The target, a glutaredoxin-like protein from Percomorphaceae: MFFLKTFLLCEPASLQLLRLCSTSTLPILTLFTKDPCPLCDDAKEVLELFKHRQVDISLPENRVWLDRYRWDIPVFHWNGQLVMKHRVDVPLLDRLLKDAEAPRT

The starting design, an 82-residue minibinder: SGSSKEDEEMIFIVFMMMLEPLKKAGDDELMEDVSDVFEKYEDEEEFKELAKEAKKKLKKSKDPEKVIKEFIKKARKKLGDS

Here is the predicted structure of the unmutated complex.
Amino acid sequence: MFFLKTFLLCEPASLQLLRLCSTSTLPILTLFTKDPCPLCDDAKEVLELFKHRQVDISLPENRVWLDRYRWDIPVFHWNGQLVMKHRVDVPLLDRLLKDAEAPRT
Amino acid sequence: SGSSKEDEEMIFIVFMMMLEPLKKAGDDELMEDVSDVFEKYEDEEEFKELAKEAKKKLKKSKDPEKVIKEFIKKARKKLGDS
């Protein structure tokens, strides 16, 4: 069924802000990364305050992503859609987060 | 060149060496040009030689954007025909 996070996280504003950064059930930021990659490491540091998925494109199961993004990493998807490359675009990320939280009711 | 895997790792290192200073400078357009050139010409032997030369210049240069712009021009002129 649905997640019942509302019962577990009863404070309206601050808990929802934390949940936007930590939940994978709605807007998911995915970082496509590889090692060694200094720009990818920089992106991970910027994203440390925001929950996100990481996909290591060098793993055998991720060859499709390696072929697609090798010369674009770090690459960022928001809800499965490509939104930024090479770095975290902080103004864009801020807009995406605001849009995700705007219709609280 | 010699080993395909070693060449791929070297080329990726050069790619990162080029993007890092462009990110610091905020030159997103030049970053896209670098990505485009690497994607289009990654398999060309002459491109690999150009990348090796660029790596050497980047280690010595105090103006990496200039080195990168020259690299892009050379790659497009010699390999792109347009």
């Amino acid at each position: 069924m649905f997640f019942l996070k509302t019962f577990l996280l009863c404070e309206p504003a601050s808990l929802q802000l934390l949940r936007l950064c930590s939940t994978s059930t709605l807007p998911i930021l995915t970082l496509f990364t590889k090692d060694p990659c200094p720009l990818c490491d920089d992106a991970k540091e910027v994203l440390e305050l925001f929950k996100h998925r990481q996909v290591d494109i060098s793993l055998p199961e991720n060859r499709v992503w390696l072929d697609r993004y090798r010369w674009d990493i770090p690459v960022f998807h928001w809800n499965g859609q490509l939104v930024m490359k090479h770095r975290v675009d902080v103004p864009l990320l801020d807009r995406l987060l605001k849009d995700a939280e705007a219709p609280r009711t | 060149s010699g080993s395909s895997k070693e060449d791929e790792e070297m080329i990726f290192i050069v790619f990162m060496m080029m993007l890092e200073p462009l990110k610091k400078a905020g030159d997103d357009e030049l970053m896209e040009d670098v990505s485009d050139v690497f994607e289009k010409y990654e398999d060309e032997e002459e491109f690999k030689e150009l990348a090796k030369e660029a790596k050497k210049k980047l280690k010595k240069s105090k103006d990496p954007e200039k080195v990168i712009k020259e690299f892009i021009k050379k790659a497009r002129k010699k390999l792109g025909d347009s």

The site has two largely nonpolar patches, one formed by the target's Cys37, Pro38 and Leu39, the other by its loop residues Trp71 and Ile73. Around them lie its Lys34, Asp42, Arg70, Asp72, Lys85, His86 and Arg87. The binder meets this surface with two helices and a loop. All structures and effects on binding described here are computed, and none has been measured. Each step starts from the best design so far and is compared with it.

The first step combines Leu19→Phe and Glu20→Ala in the binder's first helix. Leu19 rests against the target's Leu39 and His86, while Glu20 touches Leu39 and sits near the like-charged Asp42. The calculation strongly disfavors the pair and yields no reliable bound structure. Any relief of charge repulsion seems outweighed, though the two edits cannot be judged separately.

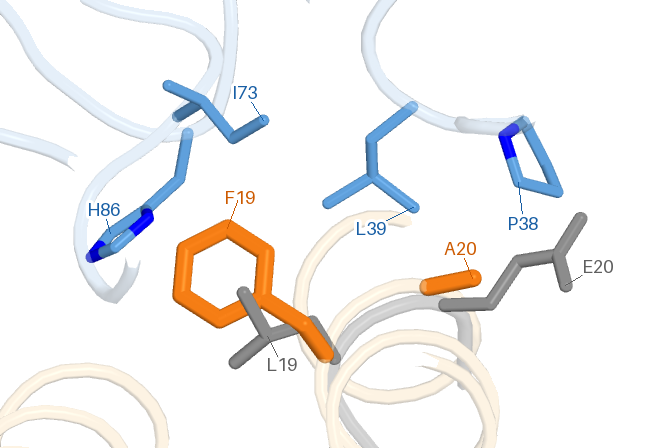
Leu19→Phe and Glu20→Ala overlaid on the earlier pose, with old side chains gray, new ones orange, and target Pro38, Leu39, Ile73 and His86 blue. Here and below, any dashes link polar atoms that lie close in one sampled model; the text counts only contacts that most of the models share.

Glu20→Gly alone removes the same acidic side chain from beside the target's Leu39 and Asp42. It is predicted to be very harmful, and the binder cannot be placed with confidence. Glycine gives up side-chain packing and tends to loosen helices, either of which could be responsible.

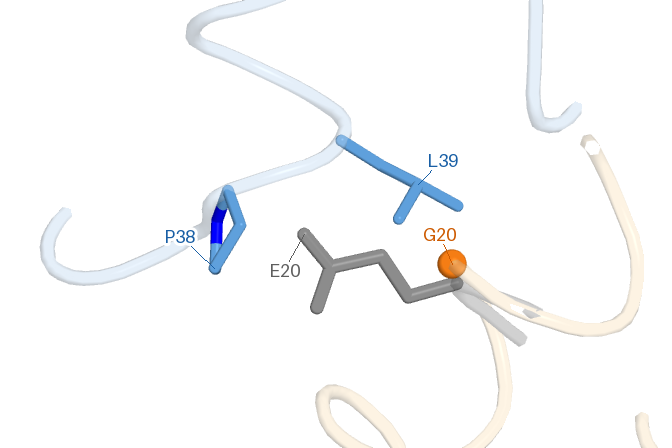
Glu20→Gly overlaid on the earlier pose, beside target Pro38 and Leu39.

Phe15→Leu and Met16→Tyr alter the first helix where it spans both patches: Phe15 lies on the target's Trp71, and Met16 on Cys37, Pro38 and Leu39. Together they are heavily disfavored by the calculation. No dependable complex emerges, so crowding by tyrosine and loss of aromatic packing remain only possibilities.

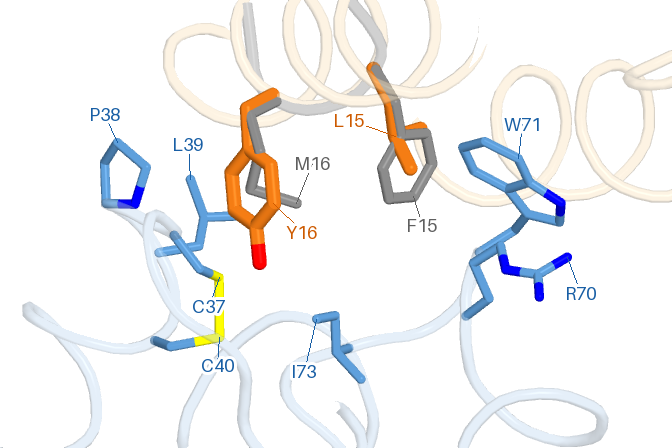
Phe15→Leu and Met16→Tyr overlaid on the earlier pose, with target Cys37 to Cys40, Arg70, Trp71 and Ile73.

Met16→Gln places an amide where methionine covers the target's Cys37, Pro38 and Leu39. The edit is predicted to be helpful and is carried forward. Glutamine keeps that packing and adds a hydrogen bond to the backbone of Leu39. Its similar reach probably lets it fill the same space while pairing with a polar group within the patch.

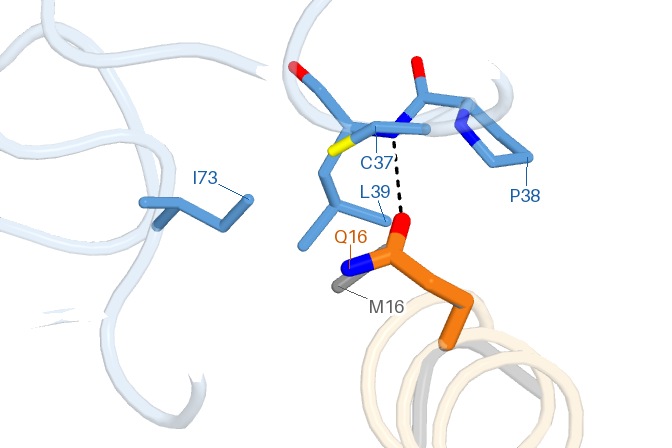
Met16→Gln among target Cys37, Pro38, Leu39 and Ile73.

Phe15→Tyr adds a hydroxyl to the ring that lies against the target's Trp71. The predicted harm is large, and phenylalanine stays. With no trustworthy pose the cause is uncertain, but there may be no room for a longer rigid side chain.

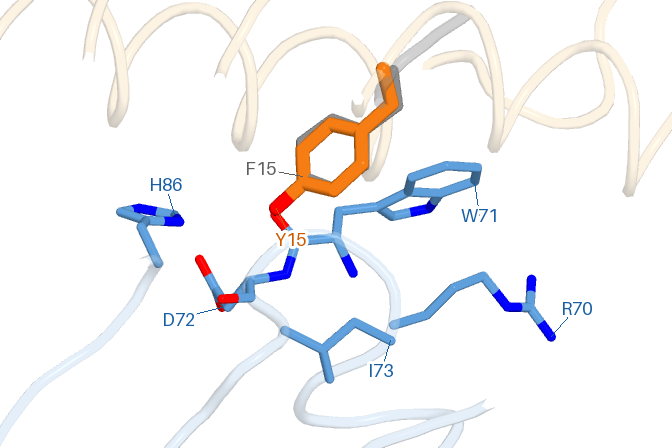
Phe15→Tyr near target Arg70, Trp71, Asp72, Ile73 and His86.

In the binder's loop, Glu42→Arg reverses the charge of a residue that forms a salt bridge with the target's Arg70 and both touches and hydrogen-bonds to Trp71. This is strongly disfavored by the calculation, which finds no convincing placement. Repulsion between the two arginines is a likely contributor.

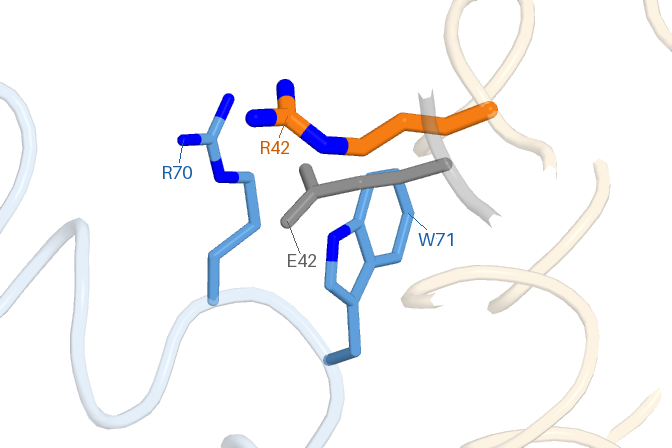
Glu42→Arg beside target Arg70 and Trp71.

Glu32→Ser shortens a residue of the second helix that pairs with the target's Lys85 and lies near the like-charged Asp72. The edit is predicted to be harmful. Serine makes no lasting contact, suggesting that the salt bridge is worth more than the nearby repulsion costs.

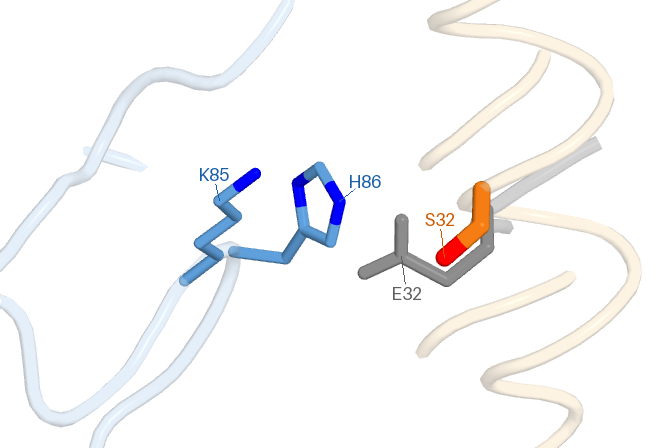
Glu32→Ser with target Lys85 and His86.

Gln16→Leu puts a branched hydrocarbon in place of the amide that covers the target's Cys37 to Leu39 and bonds to their backbone. The calculation disfavors it sharply, leaving the pose unresolved. Methionine also lacks that hydrogen bond yet docks, so leucine's shape is probably part of the problem.

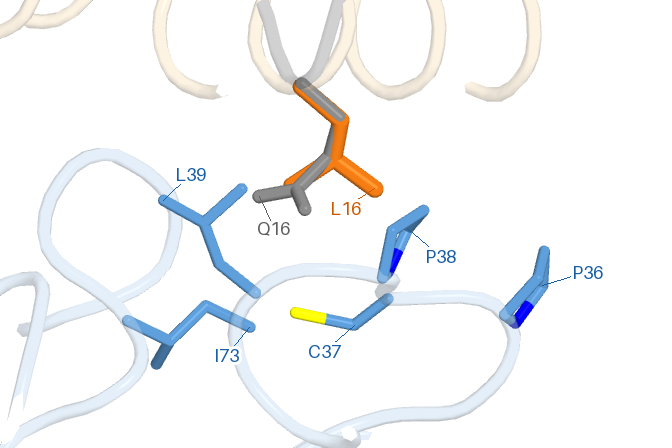
Gln16→Leu overlaid on the earlier pose, with target Pro36 to Leu39 and Ile73.

Asp28→Ser, in the second helix, replaces the salt-bridge partner of the target's Arg87. The prediction is that this does harm. Serine has no steady partner, and the bridge from binder Glu32 to target Lys85 also disappears, so Asp28 may help hold this stretch of helix in place.

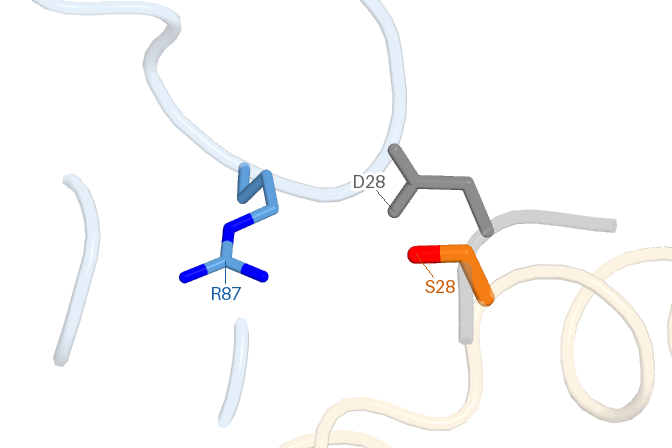
Asp28→Ser opposite target Arg87.

Leu19→Met and Glu39→Lys change one residue on each helix. Leu19 touches the target's Leu39 and His86, and the binder's Glu39 lies along Trp71. The pair is favored by the calculation, and both edits are kept. Methionine retains leucine's partners, while lysine stays on Trp71 and gains a salt bridge to the target's Asp72, despite approaching its Lys85. The new charge pair is a plausible cause, but neither edit is tested alone.

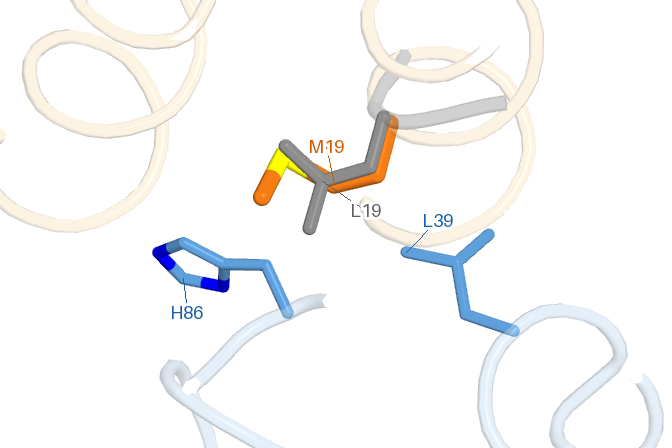
Leu19→Met against target Leu39 and His86.

Glu42→Phe puts an aromatic ring in place of the loop glutamate that engages the target's Arg70 and Trp71. Predicted to be helpful, it joins the best design so far. The ring lies on Trp71, and although glutamate's polar bonds are lost, the binder's Glu8 now pairs with Arg70. The design thus appears to gain aromatic packing while another residue takes over the salt bridge.

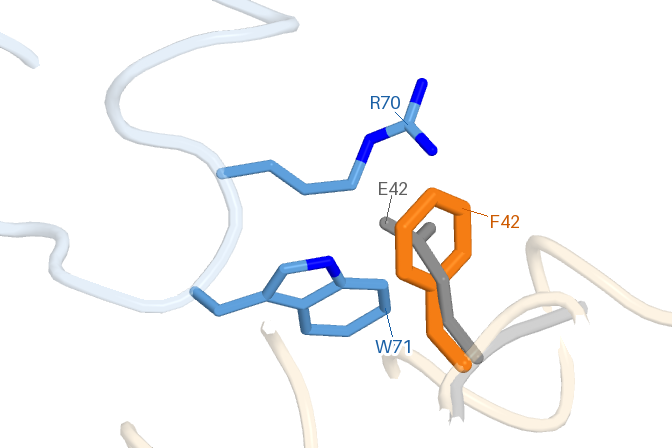
Glu42→Phe beside target Arg70 and Trp71.

Phe42→Leu exchanges that ring on the target's Trp71 for a smaller aliphatic group. The calculation finds this very harmful, so phenylalanine remains. Leucine still touches Trp71, and the contacts alone do not explain the loss. A broad, flat face may simply fit the indole better.

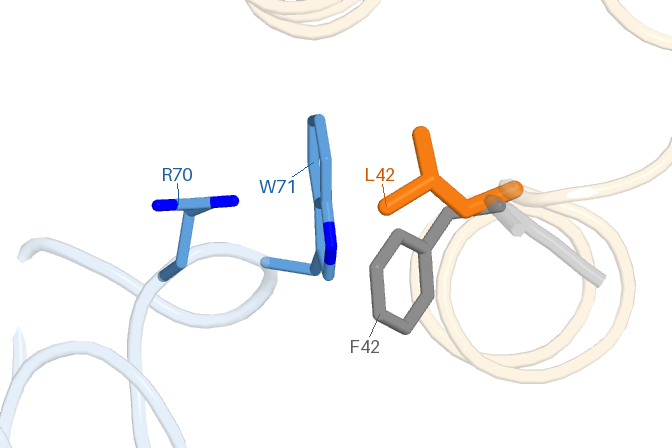
Phe42→Leu with target Arg70 and Trp71.

Lys23→Trp, in the first helix, replaces a residue that pairs with the target's Asp42, touches Leu39 and Arg87, and bonds to Arg87 through its own backbone. The edit is predicted to be harmless but no real gain, and lysine is retained. Tryptophan keeps the Leu39 and Arg87 contacts, rests against Asp42 and bonds to the backbone of His86. These additions may offset the loss of the salt bridge and of a hydrogen bond from binder Ser35 to target Asp72.

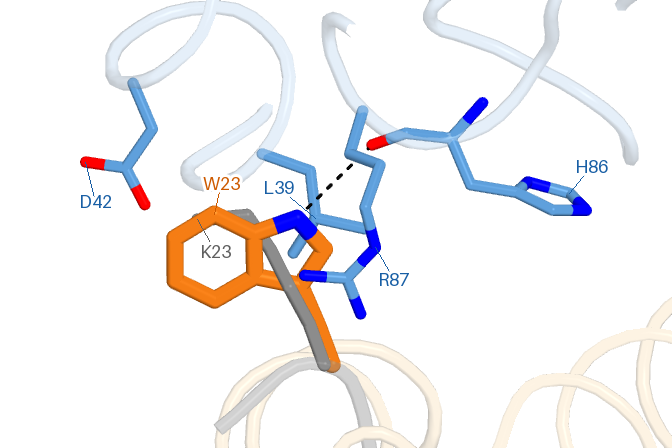
Lys23→Trp among target Leu39, Asp42, His86 and Arg87.

Glu9→Gln and Gln16→Ser come together in the first helix. In the current model Glu9 only grazes the target's Lys34 and Pro36, and Gln16 covers Cys37 and Pro38. The combination is disfavored by the calculation. Gln9 has no stable contact, Ser16 reaches only Pro38, and binder Glu8 loses its bridge to target Arg70. Shorter reach and lost charge could both contribute.

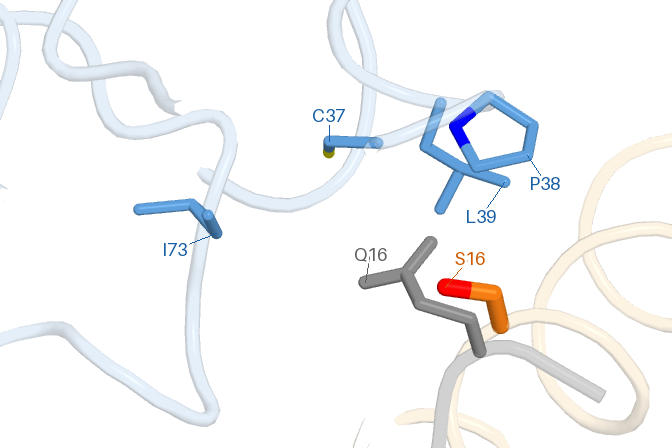
Gln16→Ser with target Cys37, Pro38, Leu39 and Ile73.

Asp28→Gln substitutes a longer, neutral side chain for the acid paired with the target's Arg87. It is predicted to be harmful. Glutamine merely brushes the target's Lys85, His86 and Arg87. Taken with the serine variant, this suggests that the position needs negative charge and that polarity alone is insufficient.

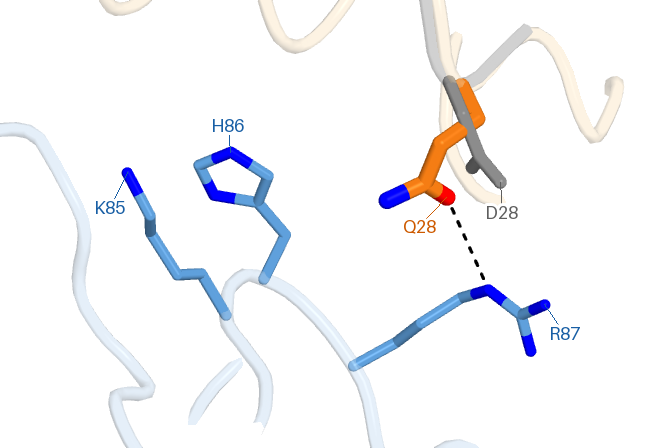
Asp28→Gln near target Lys85, His86 and Arg87.

Phe15→Gln trades a ring on the target's Trp71 for a flexible amide. The calculation favors the edit, and it is adopted. Glutamine still lies against Trp71 and now bonds to its backbone. Elsewhere, binder Met19 leaves target His86, and binder Lys39 is no longer close to the like-charged Lys85. Flexibility may let glutamine make a bond that tyrosine's rigidly held hydroxyl cannot.

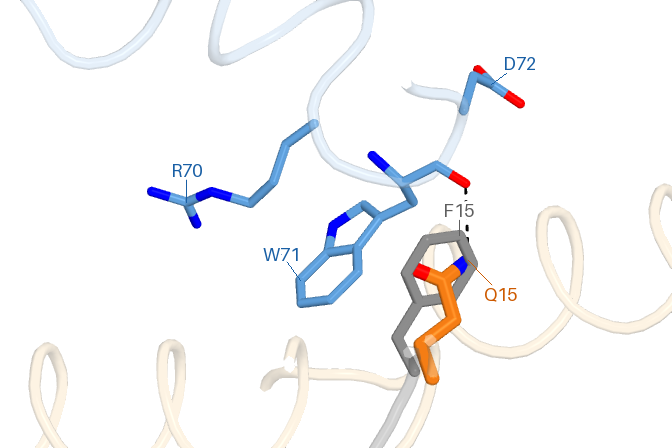
Phe15→Gln beside target Arg70, Trp71 and Asp72.

Phe12→Ile and Ser35→Ile put a branched side chain on each helix. Phe12 touches the target's Lys34, Cys37, Trp71 and Ile73, while Ser35 bonds to Asp72 and the backbone of Trp71. The pair is predicted to be very harmful and is dropped. The binder shifts, leaving Ile12 on Pro38 and Ile35 on Trp71. Its Met10 and Val14 move onto Trp71 and its Glu8 onto Pro36, while the Glu8 and Glu9 salt bridges and the Gln15 hydrogen bond vanish. Either original residue, or both, may set the binder's alignment.

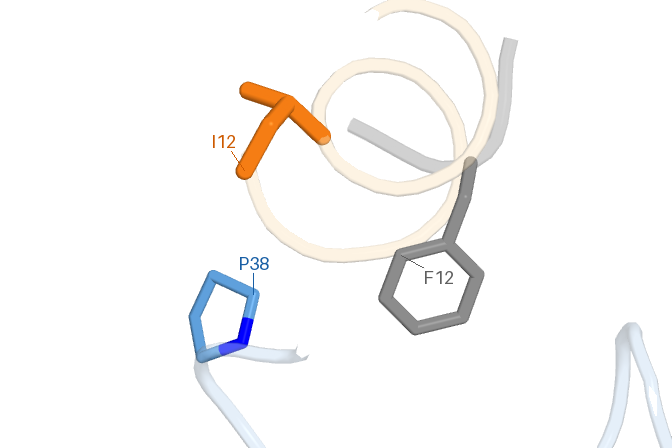
Phe12→Ile near target Pro38, with the old binder overlaid on the new pose.

The best design overall carries Phe15→Gln, Met16→Gln, Leu19→Met, Glu39→Lys and Glu42→Phe. The calculation favors it greatly over the start and models its interface with confidence.

Its sequence: SGSSKEDEEMIFIVQQMMMEPLKKAGDDELMEDVSDVFKKYFDEEEFKELAKEAKKKLKKSKDPEKVIKEFIKKARKKLGDS

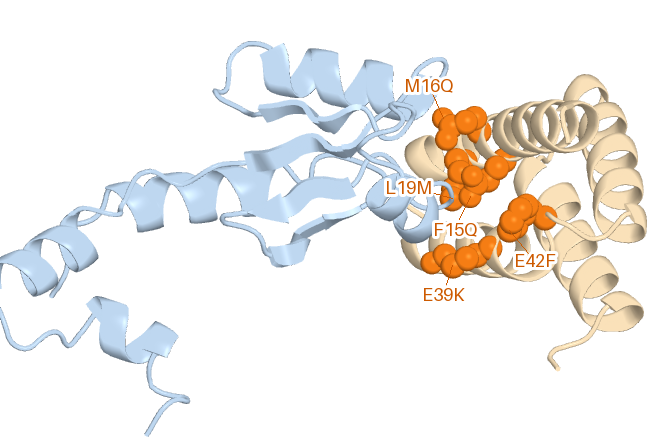
The whole final complex, with the target pale blue, the binder pale orange and side chains that differ from the start as orange spheres.

The predictions favor a binder that surrounds the target's Trp71, using Ile11, Phe38 and an aromatic ring at position 42, with Phe12 reaching across to the Cys37 patch. At binder positions 15 and 16 they prefer glutamine, which both packs and hydrogen-bonds to the target's backbone. The binder's small, polar Ser35 adds further hydrogen bonds, and its Met19 and Glu20 cover the target's Leu39.

Around the rim they favor complementary charges: acids at binder positions 8, 9, 28 and 32 face the target's Arg70, Lys34, Arg87 and Lys85, and lysines at 23 and 39 face its Asp42 and Asp72, although tryptophan does about as well at 23. They disfavor neutralizing position 28 or 32, and argue strongly against tyrosine at 15, leucine at 16, glycine at 20, arginine or leucine at 42, and isoleucine at 12 and 35 together.